# Mutating an antibody Fv against a Streptomyces MerR-type domain

The antibody covers a largely helical surface of an HTH merR-type domain-containing protein from Streptomyces. Lysine and arginine side chains lie there among threonines and exposed hydrophobic residues.

Target sequence: MDGDTLFTIGALTRRTGLTVKTIRFHSDTGIVPPTDRSPAGHRLYAIGALARLDLVRTLRDLGLDLAVILQVLDREVSVPEVAGAHADALEVQIRTLRLRRAVL

Starting Fv: VH: QVQLQQWGAGLLKPSETLSLTCGVYGESVSSYDWSWVRQPPGKRLEWIGEIYHDGLTDYHPSLKSRVTISLDMSKNQFSLNLTSVTAADTAVYFCARSGPPPEARLDPWGQGTLVTVSS VL: DIQMTQSPSFVSASVGDRVTITCRASQGIDSFLAWYQQKPGKAPKLVIYAASNLHSGVPSRFSGSGSGTEFTLTISSLQPEDFATYYCQHGYDPSSFGQGTKLEIK

Predicted complex (target, then binder):
């Protein structure tokens, strides 16, 4: 396996299971920027993009906002800090939903 | 300035293939991304899928096994095929130009084609 | 998948009224939301994109606001031509629409 191989968006979709729209969205918003562009202008990505996309997917599945995810990816905050803050936010949400049910 | 006009057969029997074409006027089909959307009678709009200017596609997971969207650069058109139709596929089908991700931005739209699948 | 819920399902209003329609997403979608107007037998028309940007040719009485999970479409002074069904749409994947809000004349 050549670790210096560059991937097209199509190749990324096959390896990650993500849609083209999702990869283009993360690329254009700077969350997973392309490594290079082909002579035809197509986005190209190094192997590290696979791990970065997987981390973004995981954080999105936990319900985190993209701004927070970008802070994690830029190492401005740690995963434990973000996980702790998110767990606290979920507790507030759970209490709110329980209150709504009690009023019914 | 961009105009979309759509055509195709509007009456199908179960198990047939739905085939619709959207003609693009005023711009090249290779310059933009394109969507198909449908609306069952009296119900909400449903996104079917999208084809990008480079020929890549995304489809709604519930339709992915039956749907194909294609570009025809020589005719400046894009198309929708939906195989193995049932009555649940009865809807008005629309083509539309997609805005760039991440925007939800469908403009302009085709005029719509009612496709009825007989019971 | 991200669920879009609109409220109310119906609005009965008079010409000149201020009307607000809400769209809620089950997950954060930042500002990647559009509003469409649809009249019976017609294709939808884009009103607002990116939550707050007024589409070209749409009257300034229409405005959009919100980010994250909660979004509103406001018509500041309702006109006869504004009676229609309004849909929100998110730009994430898979894209989906709200169930619609039908705006009727009182």
């Amino acid at each position: 396996m050549d670790g210096d191989t560059l991937f097209t968006i199509g190749a990324l979709t096959r390896r990650t299971g993500l849609t083209v729209k999702t990869i283009r969205f993360h690329s254009d918003t700077g969350i997973v920027p392309p490594t290079d562009r082909s002579p035809a202008g197509h986005r190209l990505y190094a192997i590290g993009a696979l791990a970065r996309l997987d981390l973004v997917r995981t954080l999105r599945d936990l319900g985190l906002d993209l701004a927070v995810i970008l802070q994690v990816l830029d190492r401005e905050v740690s995963v434990p800090e973000v996980a702790g803050a998110h767990a606290d936010a979920l507790e507030v949400q759970i209490r709110t939903l329980r209150l709504r049910r009690a009023v019914l | 300035q961009v105009q979309l006009q759509q055509w195709g057969a509007g009456l199908l029997k179960p198990s047939e293939t739905l085939s619709l074409t959207c003609g693009v006027y005023g711009e090249s089909v290779s310059s933009y991304d394109w969507s198909w959307v449908r609306q069952p009678p009296g119900k909400r709009l449903e996104w079917i899928g999208e084809i990008y200017h480079d020929g890549l596609t995304d489809y709604h997971p519930s339709l992915k096994s039956r749907v194909t969207i294609s570009l025809d650069m020589s005719k400046n058109q894009f198309s929708l095929n939906l195989t193995s139709v049932t009555a649940a596929d009865t809807a008005v089908y629309f083509c539309a130009r997609s805005g760039p991700p991440p925007e939800a931005r469908l403009d302009p739209w085709g005029q719509g084609t009612l496709v009825t699948v007989s019971s | 998948d991200i669920q879009m819920t609109q409220s109310p399902s119906f609005v009965s209003a008079s010409v000149g009224d201020r009307v607000t329609i809400t769209c809620r997403a089950s997950q954060g979608i930042d500002s990647f939301l559009a509003w469409y107007q649809q009249k019976p037998g017609k294709a939808p028309k884009l009103v607002i994109y990116a939550a707050s940007n007024l589409h070209s040719g749409v009257p300034s009485r229409f405005s959009g606001s919100g980010s994250g999970t909660e979004f509103t479409l406001t018509i500041s002074s309702l006109q006869p031509e504004d009676f229609a069904t309004y849909y929100c749409q998110h730009g994430y994947d898979p894209s989906s629409f709200g169930q619609g809000t039908k705006l009727e004349i009182k």

Every structure and outcome described here comes from computation, with nothing measured at the bench. Binder residues are labelled HC (heavy chain) or LC (light chain), and residues without a chain label belong to the target. Numbering runs sequentially along each chain and follows no antibody scheme. Each mutant is compared with the parent sequence, the best design up to that point.

## HC D58E

Scoring HC D58E suggests much poorer predicted binding to the target. In CDR-H2, HC D58 rests against T19 and V20 and hydrogen-bonds to the backbone of V20 and K21. Glutamate keeps the charge but adds a methylene, which may carry the carboxylate past those backbone groups. The mutant cannot be placed reliably enough to check this, and it is discarded.

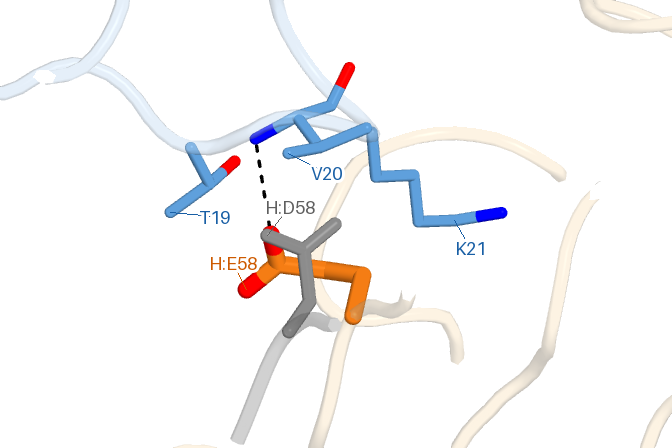
HC D58E, with the old side chain in gray, the new one in orange, and target T19, V20 and K21 in blue. Each close-up shows one of several predicted models, with close polar atoms joined by dashes; some don't hold up in repeat predictions, and the text doesn't count them.

## HC D33E

In terms of predicted binding, HC D33E makes the binder inferior to the parent sequence. The CDR-H1 aspartate forms a salt bridge with R24. Glutamate could in principle do the same, so its length is the likelier problem, although the mutant's pose is uncertain. Aspartate stays.

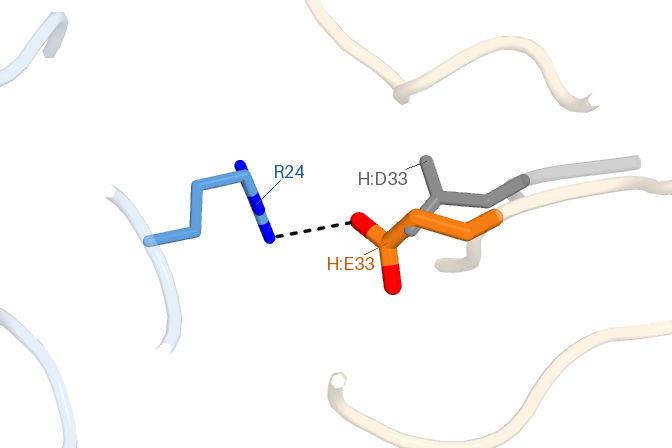
HC D33E beside target R24.

## HC D33L, HC D54A, HC D58S and LC D93Y

What these mutations are predicted to do to binding is weaken it greatly. In the parent sequence, HC D33 pairs with R24, HC D54 grazes H42, HC D58 bonds to the target backbone, and LC D93 hydrogen-bonds to T19 and T22. Stripping carboxylates from a site facing a basic surface is plausibly costly, but no dependable pose emerges and no single mutation can be blamed. None is kept.

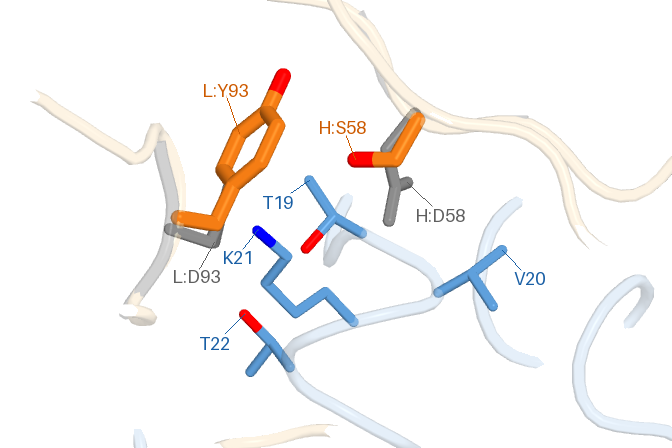
HC D58S and LC D93Y, laid onto the earlier design's pose, with target T19, V20, K21 and T22.

## LC D30S

On evaluation, the LC D30S mutant is predicted to bind more strongly than the parent sequence. The CDR-L1 aspartate lies against L66, whereas serine lies against F25. Both neighbours are hydrophobic, so a small neutral residue is probably easier to accommodate than a charge.

Elsewhere, HC W47 meets K21, and HC P101 and HC P102 gain contacts with R24. The HC D33 salt bridge and the contact between LC Y92 and L66 are lost. This mutant becomes the parent sequence.

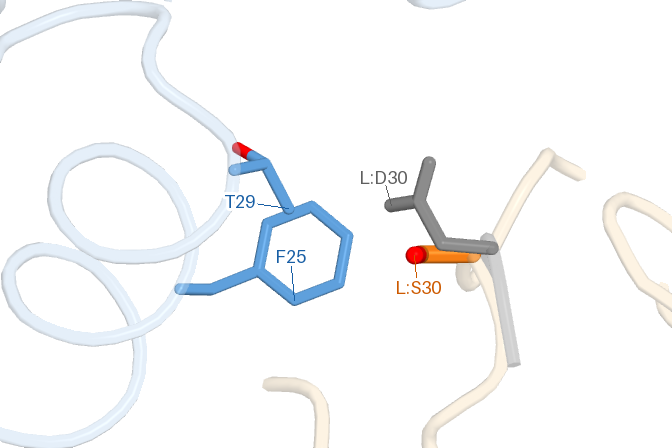
LC D30S with target F25 and T29, the old binder laid onto the new pose.

## HC H53D, HC E103Q, LC Q27W and LC P94Y

For the modelled complex, this combination is an affinity-enhancing change. LC Q27 offers a hydrogen bond to R60, while tryptophan spreads across R60, L64, D65, L66 and I69 and bonds to the L64 backbone. An indole suits such a patch because it combines a broad nonpolar face with a hydrogen-bond donor.

The other original residues have no persistent target contact. After mutation, HC D53 forms a salt bridge with R24 and LC Y94 leans on T19, while HC Q103 remains unengaged. The pose also shifts, restoring the HC D33 salt bridge and bringing HC Y52 against K21 and R24, as HC W47 and HC P101 leave K21. The individual contributions cannot be separated, and all four mutations are carried forward.

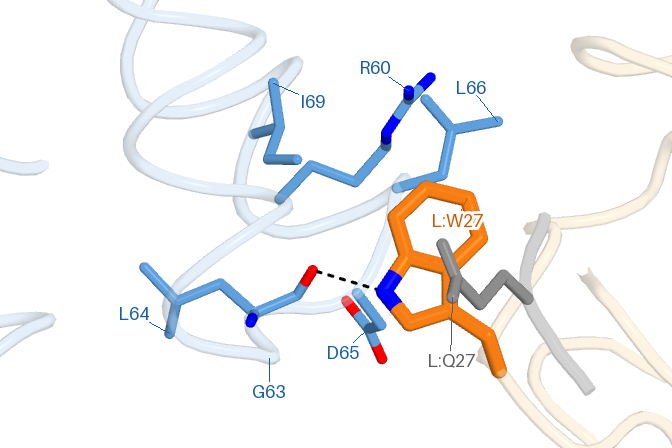
LC Q27W with target R60, G63, L64, D65, L66 and I69.

## HC P102E and LC D93E

By prediction, HC P102E with LC D93E likely makes a tighter binder than the parent sequence. In CDR-H3, HC P102 contacts F25 and T29, and glutamate retains only F25. In CDR-L3, LC E93 keeps the aspartate's salt bridge to R60 but gives up its hydrogen bond to T19. Meanwhile, HC D54 gains a salt bridge with R24 and HC P101 returns to K21. Added negative charge or a longer reach toward R60 could explain the gain. Both mutations enter the parent sequence.

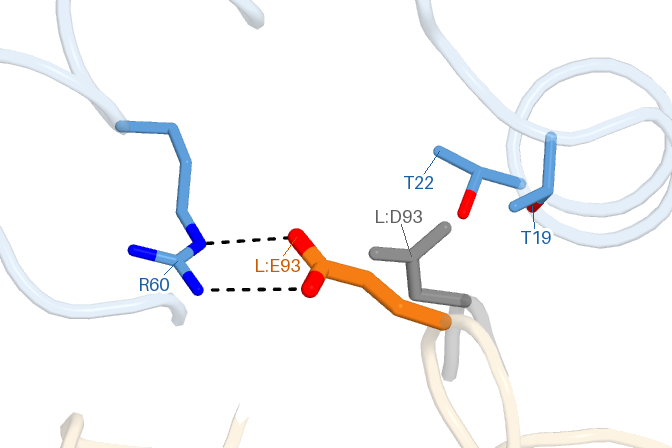
LC D93E with target T19, T22 and R60.

## HC Y52F and HC S98T

Scoring HC Y52F with HC S98T suggests essentially unchanged binding in the model. Phenylalanine covers V20, K21 and R24 just as tyrosine does, which implies that the hydroxyl is dispensable. HC S98 has no regular partner, and threonine only brushes K21. Nearby contacts reshuffle, including loss of the HC D54 salt bridge. The parent sequence is retained.

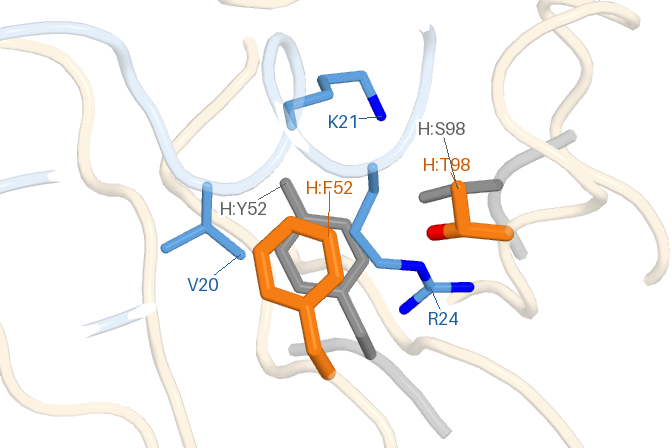
HC Y52F and HC S98T with target V20, K21 and R24.

## LC I29L

In terms of computed binding, LC I29L leaves the binder on par with the parent sequence. Both isomers only skim L66, and HC E50 gains some packing against K21. Preserving size and hydrophobicity at this CDR-L1 position apparently disturbs little. Isoleucine stays.

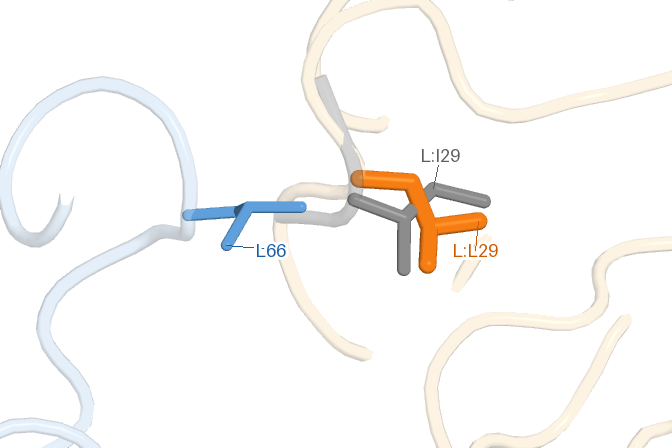
LC I29L near target L66.

## HC D54N

What HC D54N does to predicted binding is leave it about as it is. The aspartate's salt bridge with R24 gives way to asparagine packing against H42. Among other adjustments, HC E102 reaches T29 but also approaches the like-charged D28. HC D33 and HC D53 still pair with R24, which may make another acid redundant. The mutation is not adopted.

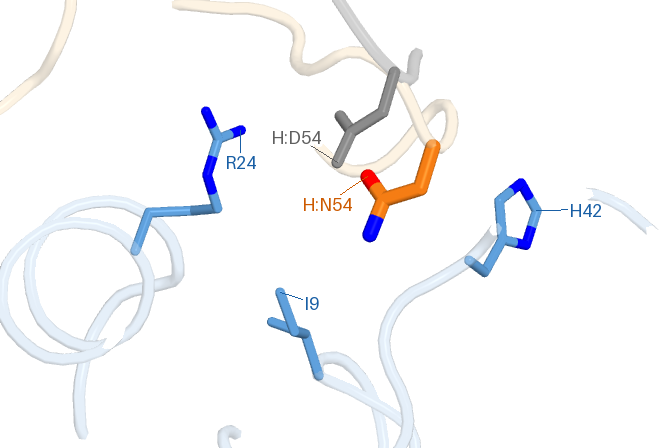
HC D54N with target I9, R24 and H42.

## LC G28I and LC E93D

Evaluated together, LC G28I and LC E93D give a mutant expected to bind more weakly than the parent sequence. LC G28 makes a backbone-to-backbone hydrogen bond with L66, while isoleucine instead sits against D65. Its neighbour LC W27 loses its hold on L64. The shorter LC D93 exchanges the R60 salt bridge for hydrogen bonds to T19 and K21. Either crowding in CDR-L1 or the lost charge pair could be responsible, and both mutations are dropped.

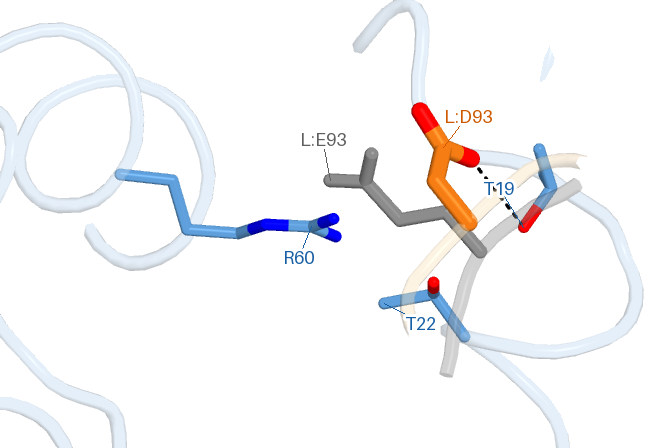
LC E93D with target T19, T22 and R60.

## LC I29R

For the modelled complex, LC I29R is a strongly affinity-reducing change. Arginine, like isoleucine, hardly reaches L66, and the only contact lost is between LC S30 and L66. That does not explain so large an effect. Since leucine is tolerated, a hydrophobic residue may be needed here to support the loop. The parent sequence stands.

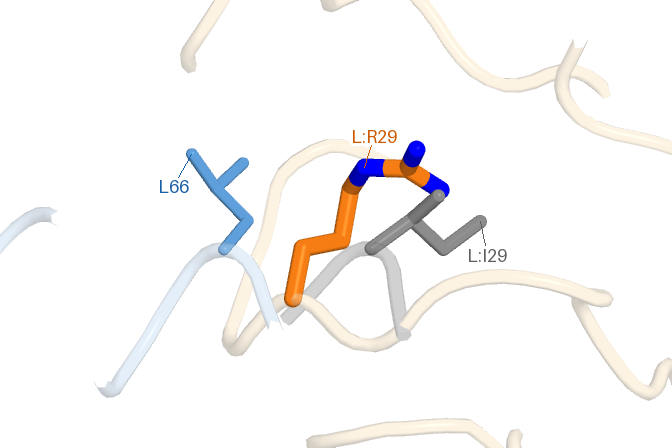
LC I29R near target L66.

## HC D33N

HC D33N likely makes the binder neither tighter nor looser, according to the prediction. The salt bridge with R24 fades to a glancing contact, but HC D53 and HC D54 remain to balance the arginine. Taken with HC D33E, this suggests that compactness matters more than charge here, although those mutants have different parent sequences. Aspartate is retained.

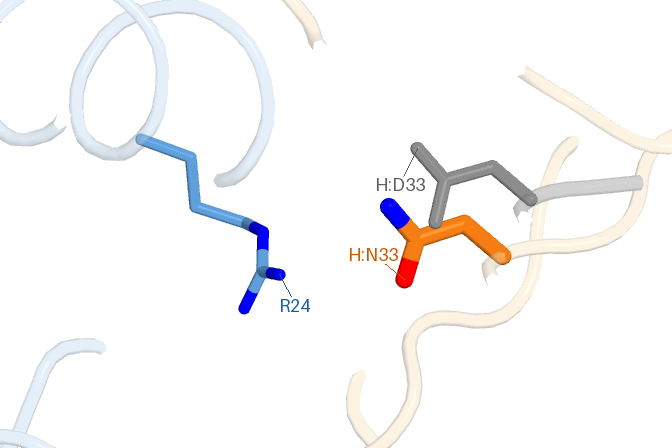
HC D33N beside target R24.

## HC D53G, HC T57S, LC W27N and LC Y92W

Scoring this set suggests poorer predicted binding. Glycine removes the HC D53 salt bridge to R24, and the one from HC D54 also disappears. LC N27 keeps only D65 from the tryptophan's broad footprint. LC W92 still covers T22, F25 and L66 but lacks the hydrogen bonds that LC Y92 makes to H26 and, through its backbone, to T22. HC position 57 scarcely meets V20 in either form. The losses probably add up, and the set is rejected.

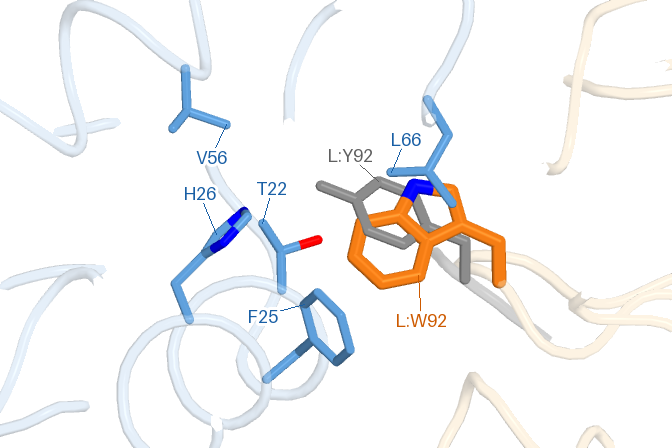
LC Y92W with target T22, F25, H26, V56 and L66.

## HC P101I

In terms of modelled binding, HC P101I presumably makes the binder inferior to the parent sequence. Both residues lie against K21 and F25, so their direct contacts do not explain the result. Elsewhere, the LC G91 backbone bond to K21 is lost, but that also happens in neutral mutants. Proline may help by stiffening CDR-H3, and it is kept.

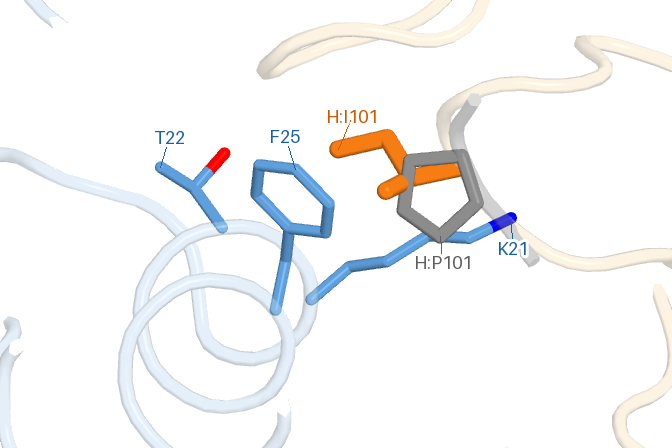
HC P101I with target K21, T22 and F25.

## HC D53S, LC W27Q, LC E93D and LC Y94N

What this combination does to predicted binding is weaken it sharply. HC S53 loses the salt bridge to R24, and LC D93 trades the one to R60 for hydrogen bonds with T19 and T22. LC Q27 reaches G63 and the R60 backbone, a much smaller area than tryptophan covers. LC N94 merely grazes T19, where tyrosine rests against it. The combined loss of charge pairing and aromatic surface is a plausible cause, and none of the mutations is kept.

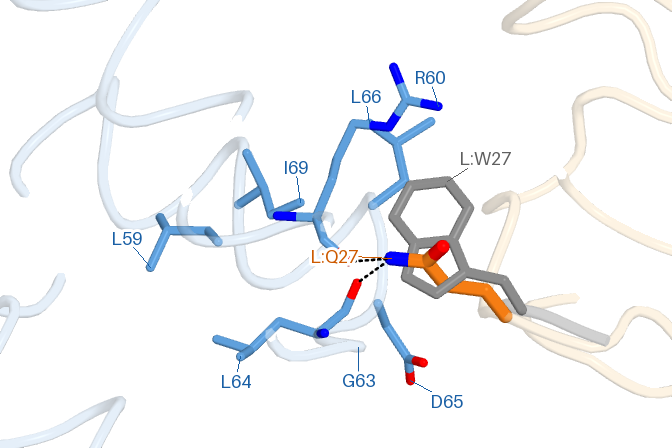
LC W27Q with target residues including R60, G63, L64, L66 and I69.

## The resulting design

The best design carries HC H53D, HC P102E, HC E103Q, LC Q27W, LC D30S, LC D93E and LC P94Y. It is predicted to bind far better than the starting Fv, with moderate confidence in the modelled interface.

Final Fv: VH: QVQLQQWGAGLLKPSETLSLTCGVYGESVSSYDWSWVRQPPGKRLEWIGEIYDDGLTDYHPSLKSRVTISLDMSKNQFSLNLTSVTAADTAVYFCARSGPPEQARLDPWGQGTLVTVSS VL: DIQMTQSPSFVSASVGDRVTITCRASWGISSFLAWYQQKPGKAPKLVIYAASNLHSGVPSRFSGSGSGTEFTLTISSLQPEDFATYYCQHGYEYSSFGQGTKLEIK

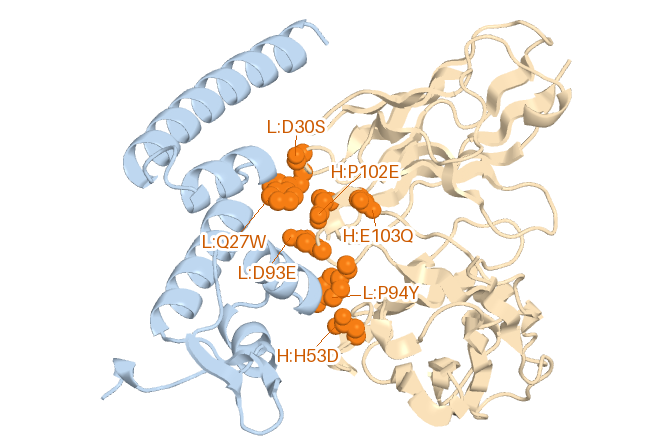
The whole final complex, with the target in pale blue, the binder in pale orange, and side chains that differ from the start as orange spheres.

## What this target wants from a binder

The predictions favor acids facing the target's basic residues: HC E50 at K21, LC E93 at R60, and HC D33, HC D53 and HC D54 around R24. Within that cluster, either HC D33 or HC D54 can become asparagine. At HC position 58, the preference is for a short aspartate against the backbone of V20 and K21.

They also favor aromatic coverage, with LC W27 on the patch from R60 to I69, LC F32 and LC Y92 over F25 and L66, LC Y94 at T19, and tyrosine or phenylalanine at HC position 52. The loops fare best with glycine at LC 28, isoleucine or leucine at LC 29, a small neutral serine at LC 30 and proline at HC 101.

The models argue against lengthening HC D33 or HC D58, placing arginine at LC 29, and removing several interface acids at once, whether or not the LC tryptophan goes with them.